Biochemist: How does this 88-residue minibinder sit on its target, MOB-like protein phocein?

Target: MWRMDKTFHLCICIFRQFCLELNGLAVKLQSECHPDTCTQMTATEQWIFLCAAHKTPKECPAIDYTRHTLDGAACLLNSNKYFPSRVSIKESSVAKLGSVCRRIYRIFSHAYFHHRQIFDEYENETFLCHRFTKFVMKYNLMSKDNLIVPILEEEVQNSVSGESEA

Starting binder: QSLADRLRELKGMAEAGQRNGFSPAQKHRLLQTLLMLGAKAQKEVVARGDKKKEAKMVEVIDQVEDANDSKNPSNAVSIIEQLLALLQ

Predicted complex (target, then binder):
Amino acid sequence: MWRMDKTFHLCICIFRQFCLELNGLAVKLQSECHPDTCTQMTATEQWIFLCAAHKTPKECPAIDYTRHTLDGAACLLNSNKYFPSRVSIKESSVAKLGSVCRRIYRIFSHAYFHHRQIFDEYENETFLCHRFTKFVMKYNLMSKDNLIVPILEEEVQNSVSGESEA
Amino acid sequence: QSLADRLRELKGMAEAGQRNGFSPAQKHRLLQTLLMLGAKAQKEVVARGDKKKEAKMVEVIDQVEDANDSKNPSNAVSIIEQLLALLQ
């Protein structure tokens, strides 16, 4: 069974494209998401996330987190350690992609909860968050419980709703 | 107070919450403290240079971040035990 090598390379190509499109959202966020007013990366109020772009996790303003995360994703995708060209795929490479996807997703949730007009305008035009959500679900890169941004007028249900266990 | 001692104290909080339930404030304090202590534990493991422990630490930090994203403390005791093992 050869599903992982070819499927994984396609997944990486798709993920790379999402990172490029997210630069567009990041540019829009600069107009409102300032280091002196958005001093921490948060999704819902009072839940802080640490920036992984440093030797150890560090608190960064949300806009710096966003830039560091996107730049770090690009560097990681070019890394031979986790994504060697044309070689067998390690389970650690899949796990690393999942970790990066979670950090990337925080950009969407921060924008949704703290910069709602910017998020809605960009999402209504591009459906970027909607498409990223479907992508991470398709490739099992994120837990459904972590997909907290509602998809605008989307008929596809998050399978998180209707869980039998709280 | 050592990092390990802080983690053992946090483990006690997590165990108490499993027995008695978590208020929203207790859940927030537990998971956010775990995030900060996890970051400190990773710094210490990286400083030691043990590549196997560094790789395992990445997996454990991923669990810490997942618990924070989902606001789900159910695995907190297990996560703390793994952090303590990596600090030995």
């Amino acid at each position: 069974m050869w599903r992982m090598d070819k499927t994984f390379h396609l997944c990486i190509c798709i993920f790379r494209q999402f990172c490029l499109e997210l630069n567009g959202l990041a540019v829009k966020l600069q107009s409102e998401c300032h280091p002196d007013t958005c001093t921490q990366m948060t999704a819902t109020e009072q839940w802080i996330f640490l920036c992984a772009a440093h030797k150890t996790p560090k608190e960064c303003p949300a806009i710096d987190y966003t830039r560091h995360t996107l730049d770090g994703a690009a560097c990681l995708l070019n890394s031979n350690k986790y994504f060697p060209s044309r070689v067998s795929i390690k389970e650690s490479s899949v796990a690393k992609l999942g970790s990066v996807c979670r950090r990337i997703y925080r950009i969407f949730s921060h924008a949704y909860f703290h910069h709602r007009q910017i998020f809605d305008e960009y999402e209504n035009e591009t459906f970027l968050c909607h498409r990223f959500t479907k992508f991470v679900m398709k490739y099992n890169l994120m837990s459904k419980d972590n997909l907290i941004v509602p998809i605008l007028e989307e008929e596809v249900q998050n399978s998180v709703s209707g869980e039998s266990e709280a | 107070q050592s990092l390990a001692d802080r983690l053992r104290e946090l483990k006690g909080m997590a165990e108490a919450g499993q027995r008695n339930g978590f208020s929203p404030a207790q859940k927030h304090r537990l998971l956010q403290t775990l995030l900060m202590l996890g970051a400190k534990a990773q710094k210490e493991v990286v400083a030691r240079g043990d590549k196997k422990k560094e790789a395992k630490m990445v997996e454990v930090i991923d669990q810490v971040e997942d618990a924070n994203d989902s606001k789900n403390p159910s695995n907190a005791v297990s996560i703390i035990e793994q952090l303590l093992a990596l600090l030995q």

Structural biologist: Every structure and binding effect here is computed rather than measured. From binder helix 2, H28, L31 and Q32 meet target W47, while L35 and M36 cover target L50 in the same loop. From helix 3, D62, E65 and D69 form salt bridges with the target's helical arginine patch: R102, R103 and R106. Each mutant is compared with the incumbent, the best design so far.

Biochemist: Does the binder replacement D69E improve affinity?

Structural biologist: No, predicted affinity is far poorer. Binder D69 pairs with target R106 and touches F49 and N146. Glutamate keeps the charge, so its extra length may be the problem, but the mutant cannot be placed reliably.

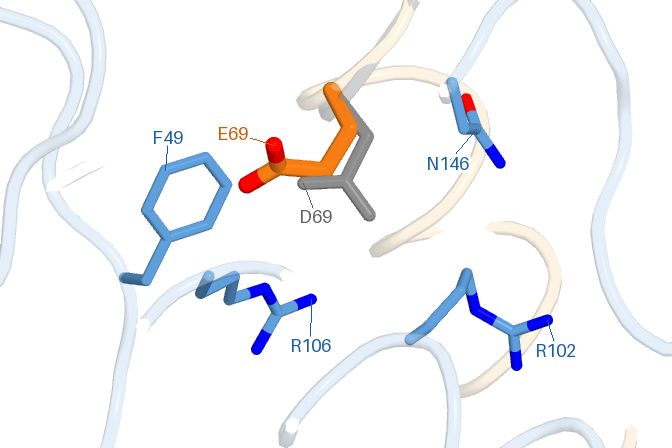
D69E overlaid on the earlier pose near target F49, R102, R106 and N146, with the old side chain gray, the new orange and target residues blue. Dashes in these pictures mark polar contacts in a single prediction; the text counts only contacts that most of the models share.

Biochemist: Is the binder worse after L35I?

Structural biologist: Yes, it is predicted to bind far worse, with no dependable pose. Binder L35 rests against target L50, and branching closer to the backbone may spoil that fit.

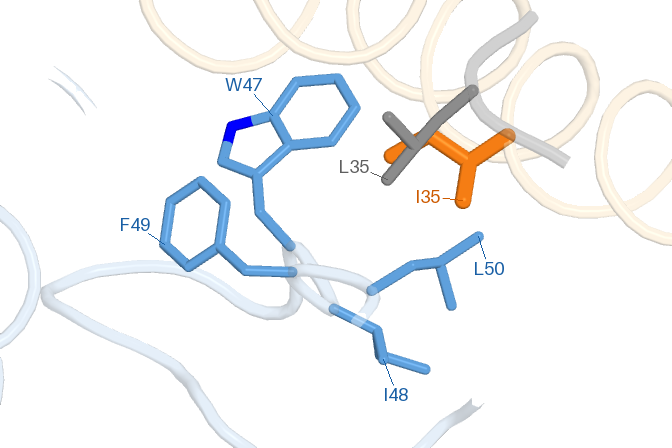
L35I beside target W47, I48, F49 and L50.

Biochemist: Is N68E better, worse or equivalent?

Structural biologist: A far worse binder, as modelled. Binder N68, on helix 3, lies against target W47. A longer, charged side chain may suit that aromatic surface poorly, though the mutant's placement is uncertain.

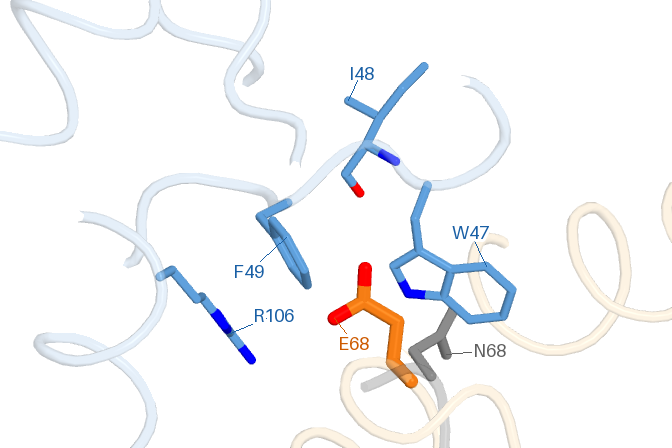
N68E with target W47, I48, F49 and R106.

Biochemist: Is D66Q predicted to improve on the incumbent?

Structural biologist: Yes, it is a predicted improvement and becomes the incumbent. This helix 3 position trades a hydrogen bond to target N146 for packing against R102. Glutamine's reach may matter more here than aspartate's charge.

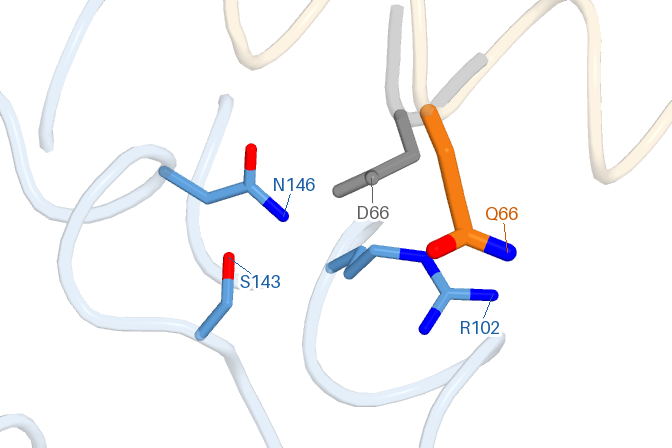
D66Q near target R102, S143 and N146.

Biochemist: What is the expected outcome of Q66W?

Structural biologist: Binding is likely much impaired, so Q66 stays. Glutamine lies along target R102, where a bulky ring may not fit; no trustworthy pose emerges to confirm that.

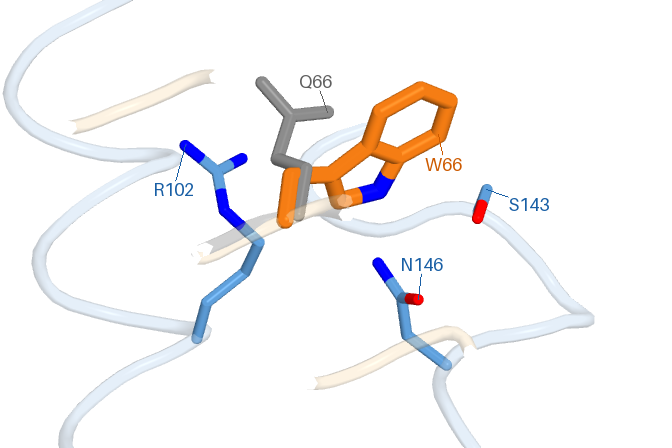
Q66W overlaid on the earlier pose near target R102, S143 and N146.

Biochemist: Does E65Q loosen the hold on the target?

Structural biologist: Yes, the computed hold is greatly reduced. Binder E65 bridges target R103 and R106, whereas glutamine merely touches R106. Binder S70 also loses its backbone hydrogen bond to target N146. Since the size barely changes, the missing charge is the likely cause.

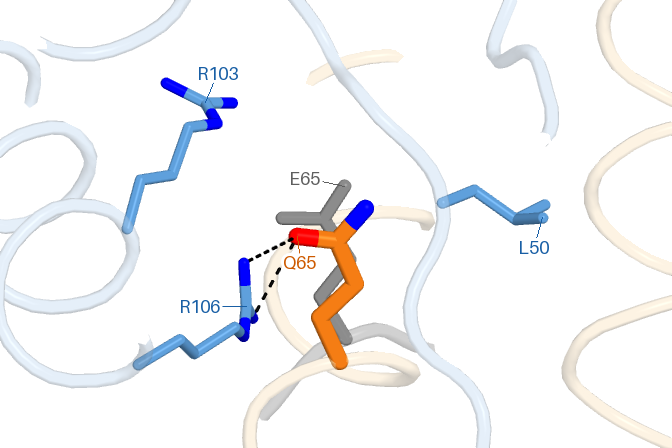
E65Q with target L50, R103 and R106.

Biochemist: Does L35M give better affinity?

Structural biologist: No, predicted affinity falls sharply, and the binding arrangement is unresolved. Methionine and isoleucine are both hydrophobic, so the contact with target L50 seems to need leucine's particular shape.

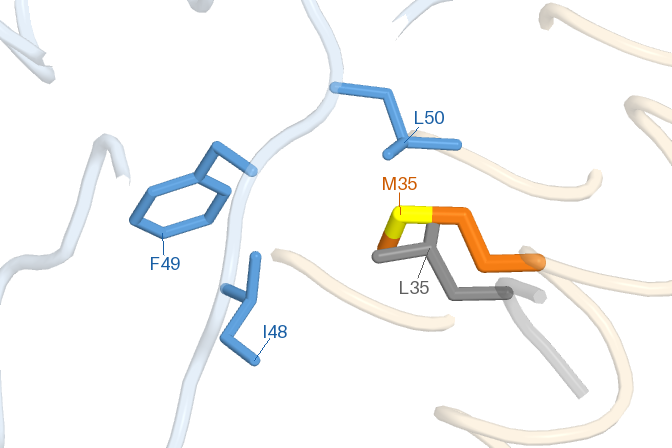
L35M beside target I48, F49 and L50.

Biochemist: Does I61W make a worse binder?

Structural biologist: No, it is predicted to bind better, and W61 joins Q66 in the incumbent. Binder I61, on helix 3, has no lasting target contact. Tryptophan reaches target L50 and P57, plausibly burying more nonpolar surface.

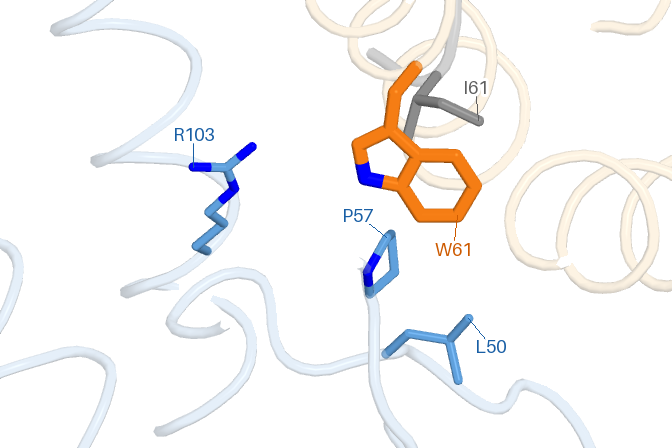
I61W near target L50, P57 and R103.

Biochemist: How does L31Q rate: better, worse or equivalent?

Structural biologist: Far worse, by prediction. Glutamine still meets target W47, as leucine does, but binder K71 loses its contact with that ring. A polar amide is probably a poorer partner for it here.

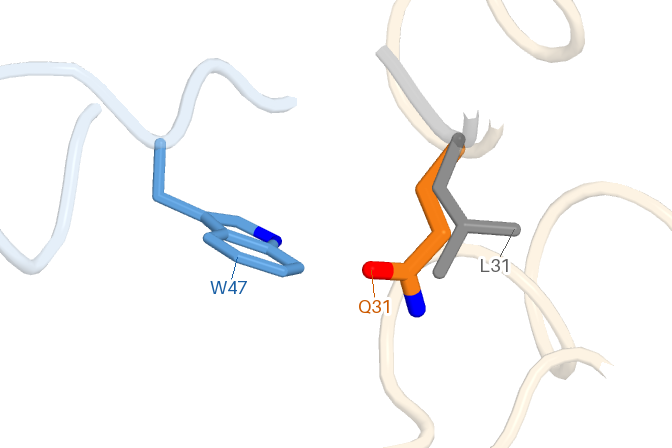
L31Q beside target W47.

Biochemist: Would D69Y be an improvement?

Structural biologist: No, the prediction is a large step backward. In this incumbent, D69 forms salt bridges with target R102 and R106. Tyrosine removes the charge and adds bulk; either could hurt, and the mutant has no reliable placement.

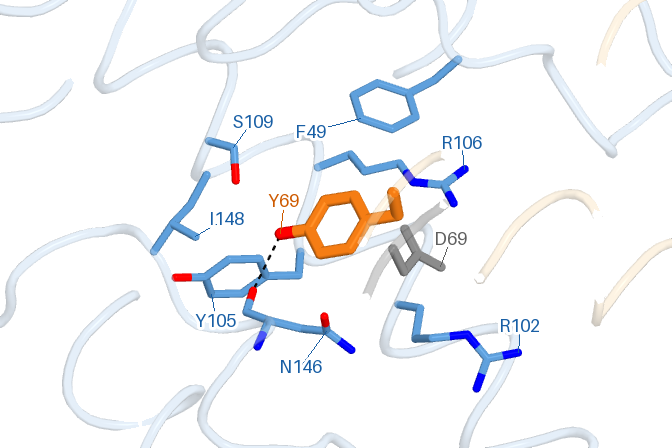
D69Y among target F49, R102, R106, N146 and their neighbors.

Biochemist: What should we expect from K71R?

Structural biologist: Likely improved binding, so R71 is carried forward. Both side chains contact target W47 from a binder loop. Arginine's flat charged group may suit the ring better, but the contacts alone do not explain the gain.

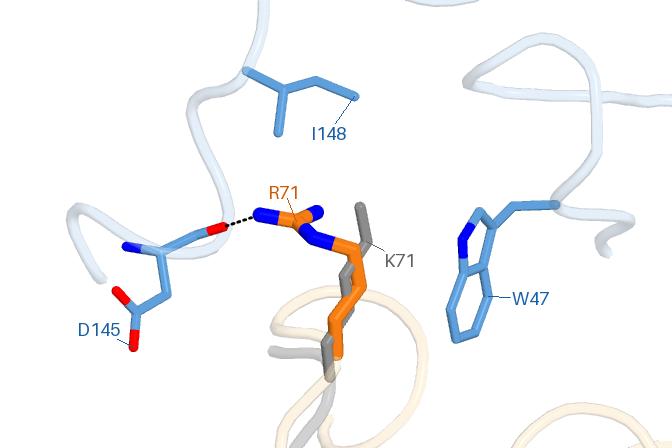
K71R with target W47, D145 and I148.

Biochemist: Does Q63E weaken the hold?

Structural biologist: No, the modelled hold is about the same, and the incumbent keeps Q63. Neither side chain at this helix 3 position consistently touches the target, which probably explains the indifference.

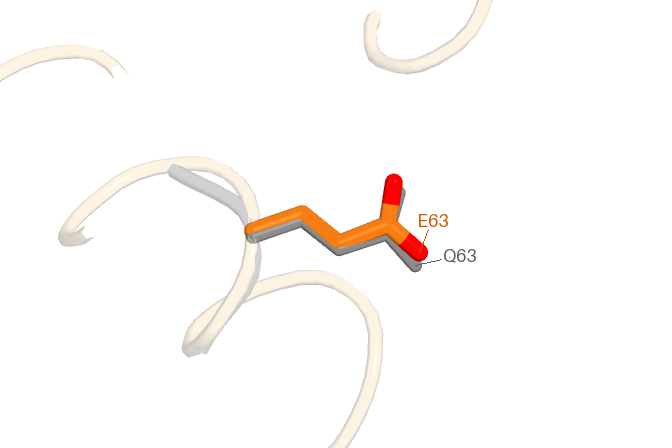
Q63E, with no target residue close enough to draw.

Biochemist: Does W61I raise affinity?

Structural biologist: No, computed affinity is much poorer, so W61 stays. Restoring isoleucine removes this position's contacts with target L50 and P57, supporting the idea that tryptophan's reach matters.

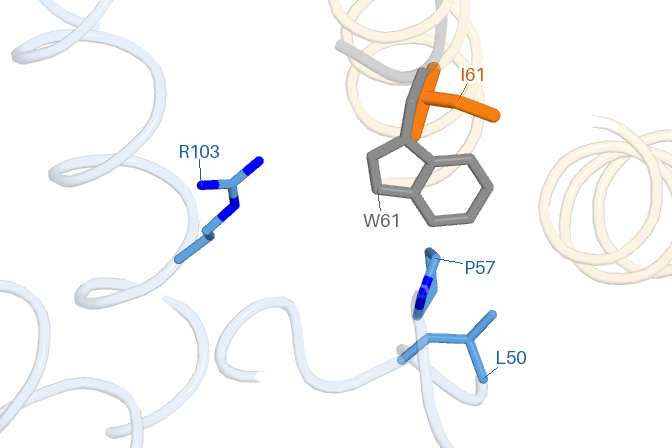
W61I near target L50, P57 and R103.

Biochemist: With R71 present, is the binder worse after D69Y?

Structural biologist: Yes, it is again predicted to bind far worse, without a credible pose. Binder D69 here touches target F49 and pairs with R102 and R106, an ionic role that tyrosine presumably cannot fill.

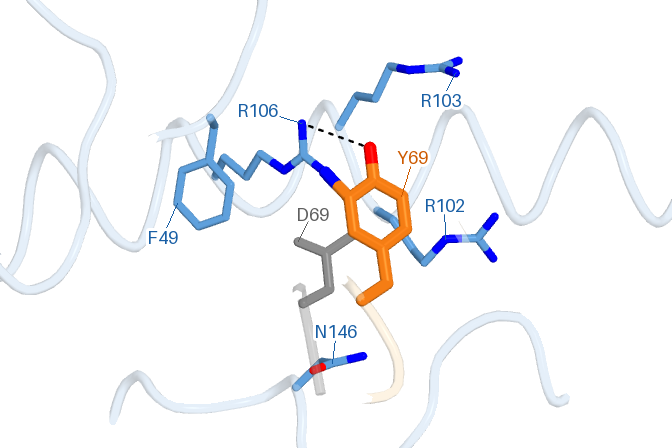
D69Y among target F49, R102, R103, R106 and N146.

Biochemist: Evaluate Q32V: better, worse or equivalent?

Structural biologist: A much worse binder in the predictions. Binder Q32 lies against target W47 and hydrogen-bonds to the I48 backbone; short, nonpolar valine does neither. Binder N68 picks up a bond to that backbone but leaves target F49, apparently an inadequate exchange.

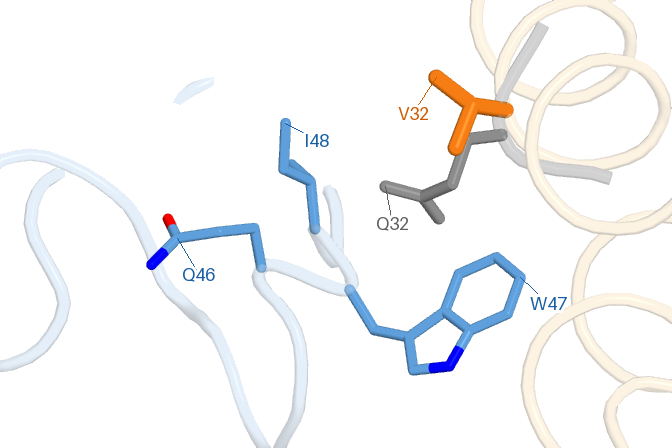
Q32V beside target Q46, W47 and I48.

Biochemist: Is Q32F an advance on the incumbent?

Structural biologist: No, it is a large predicted setback. Phenylalanine touches target I48 but cannot supply glutamine's hydrogen bond. Binder N68 again bonds to that backbone, now losing target W47 and F49, while binder M36 loses target L50. With both small and large nonpolar residues faring badly, the amide looks important.

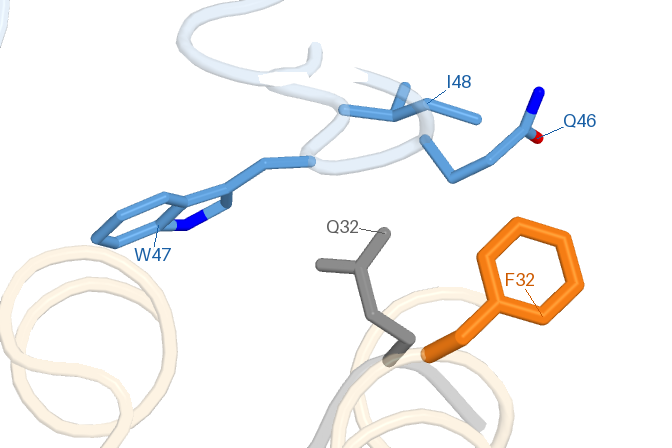
Q32F beside target Q46, W47 and I48.

Biochemist: What is the expected effect of N68L?

Structural biologist: Binding is likely impaired, so N68 stays. Asparagine contacts target W47 and F49, whereas leucine keeps only F49. Taken with N68E, this suggests a compact, neutral polar residue fits best.

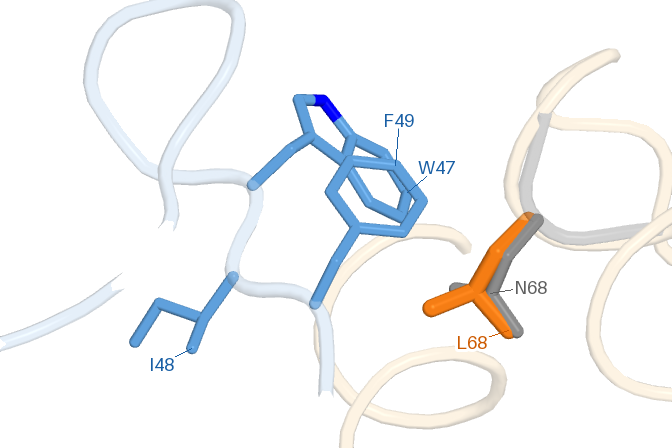
N68L with target W47, I48 and F49.

Biochemist: Which design ranks highest overall?

Structural biologist: The one carrying I61W, D66Q and K71R. It is predicted to bind far better than the start, and its interface is modelled with confidence.

Its sequence: QSLADRLRELKGMAEAGQRNGFSPAQKHRLLQTLLMLGAKAQKEVVARGDKKKEAKMVEVWDQVEQANDSRNPSNAVSIIEQLLALLQ

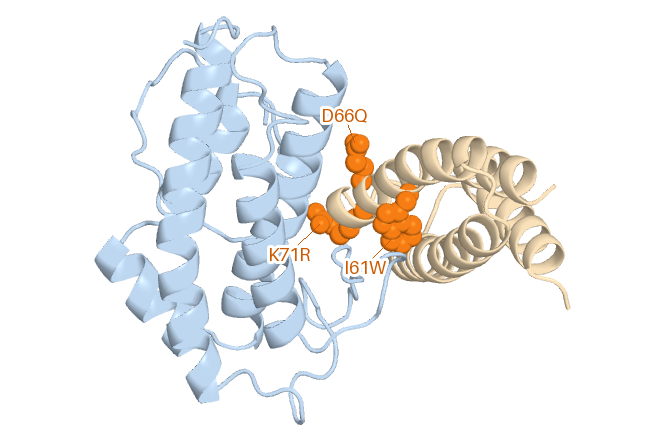
The final complex, with the target pale blue, the binder pale orange and side chains differing from the start as orange spheres.

Biochemist: What does this target want from a binder?

Structural biologist: Along the target loop, the predictions favor closely fitted side chains. Target W47 is surrounded by binder H28, L31, Q32, N68 and R71, with H28 and Q32 also hydrogen-bonding to the loop's backbone. Target L50 favors leucine at binder position 35 and a large aromatic, tryptophan, at 61, which also reaches target P57.

At the target's arginines, they favor binder carboxylates E65 and D69, alongside D62, which is not varied here, and a neutral glutamine at 66. They argue against removing the charge at 65, enlarging 69, putting a bulky ring at 66, making 31 polar or 32 nonpolar, and placing glutamate or leucine at 68. Even conservative replacements such as L35I and D69E carry a large predicted cost, so shape appears to count as well as chemical class.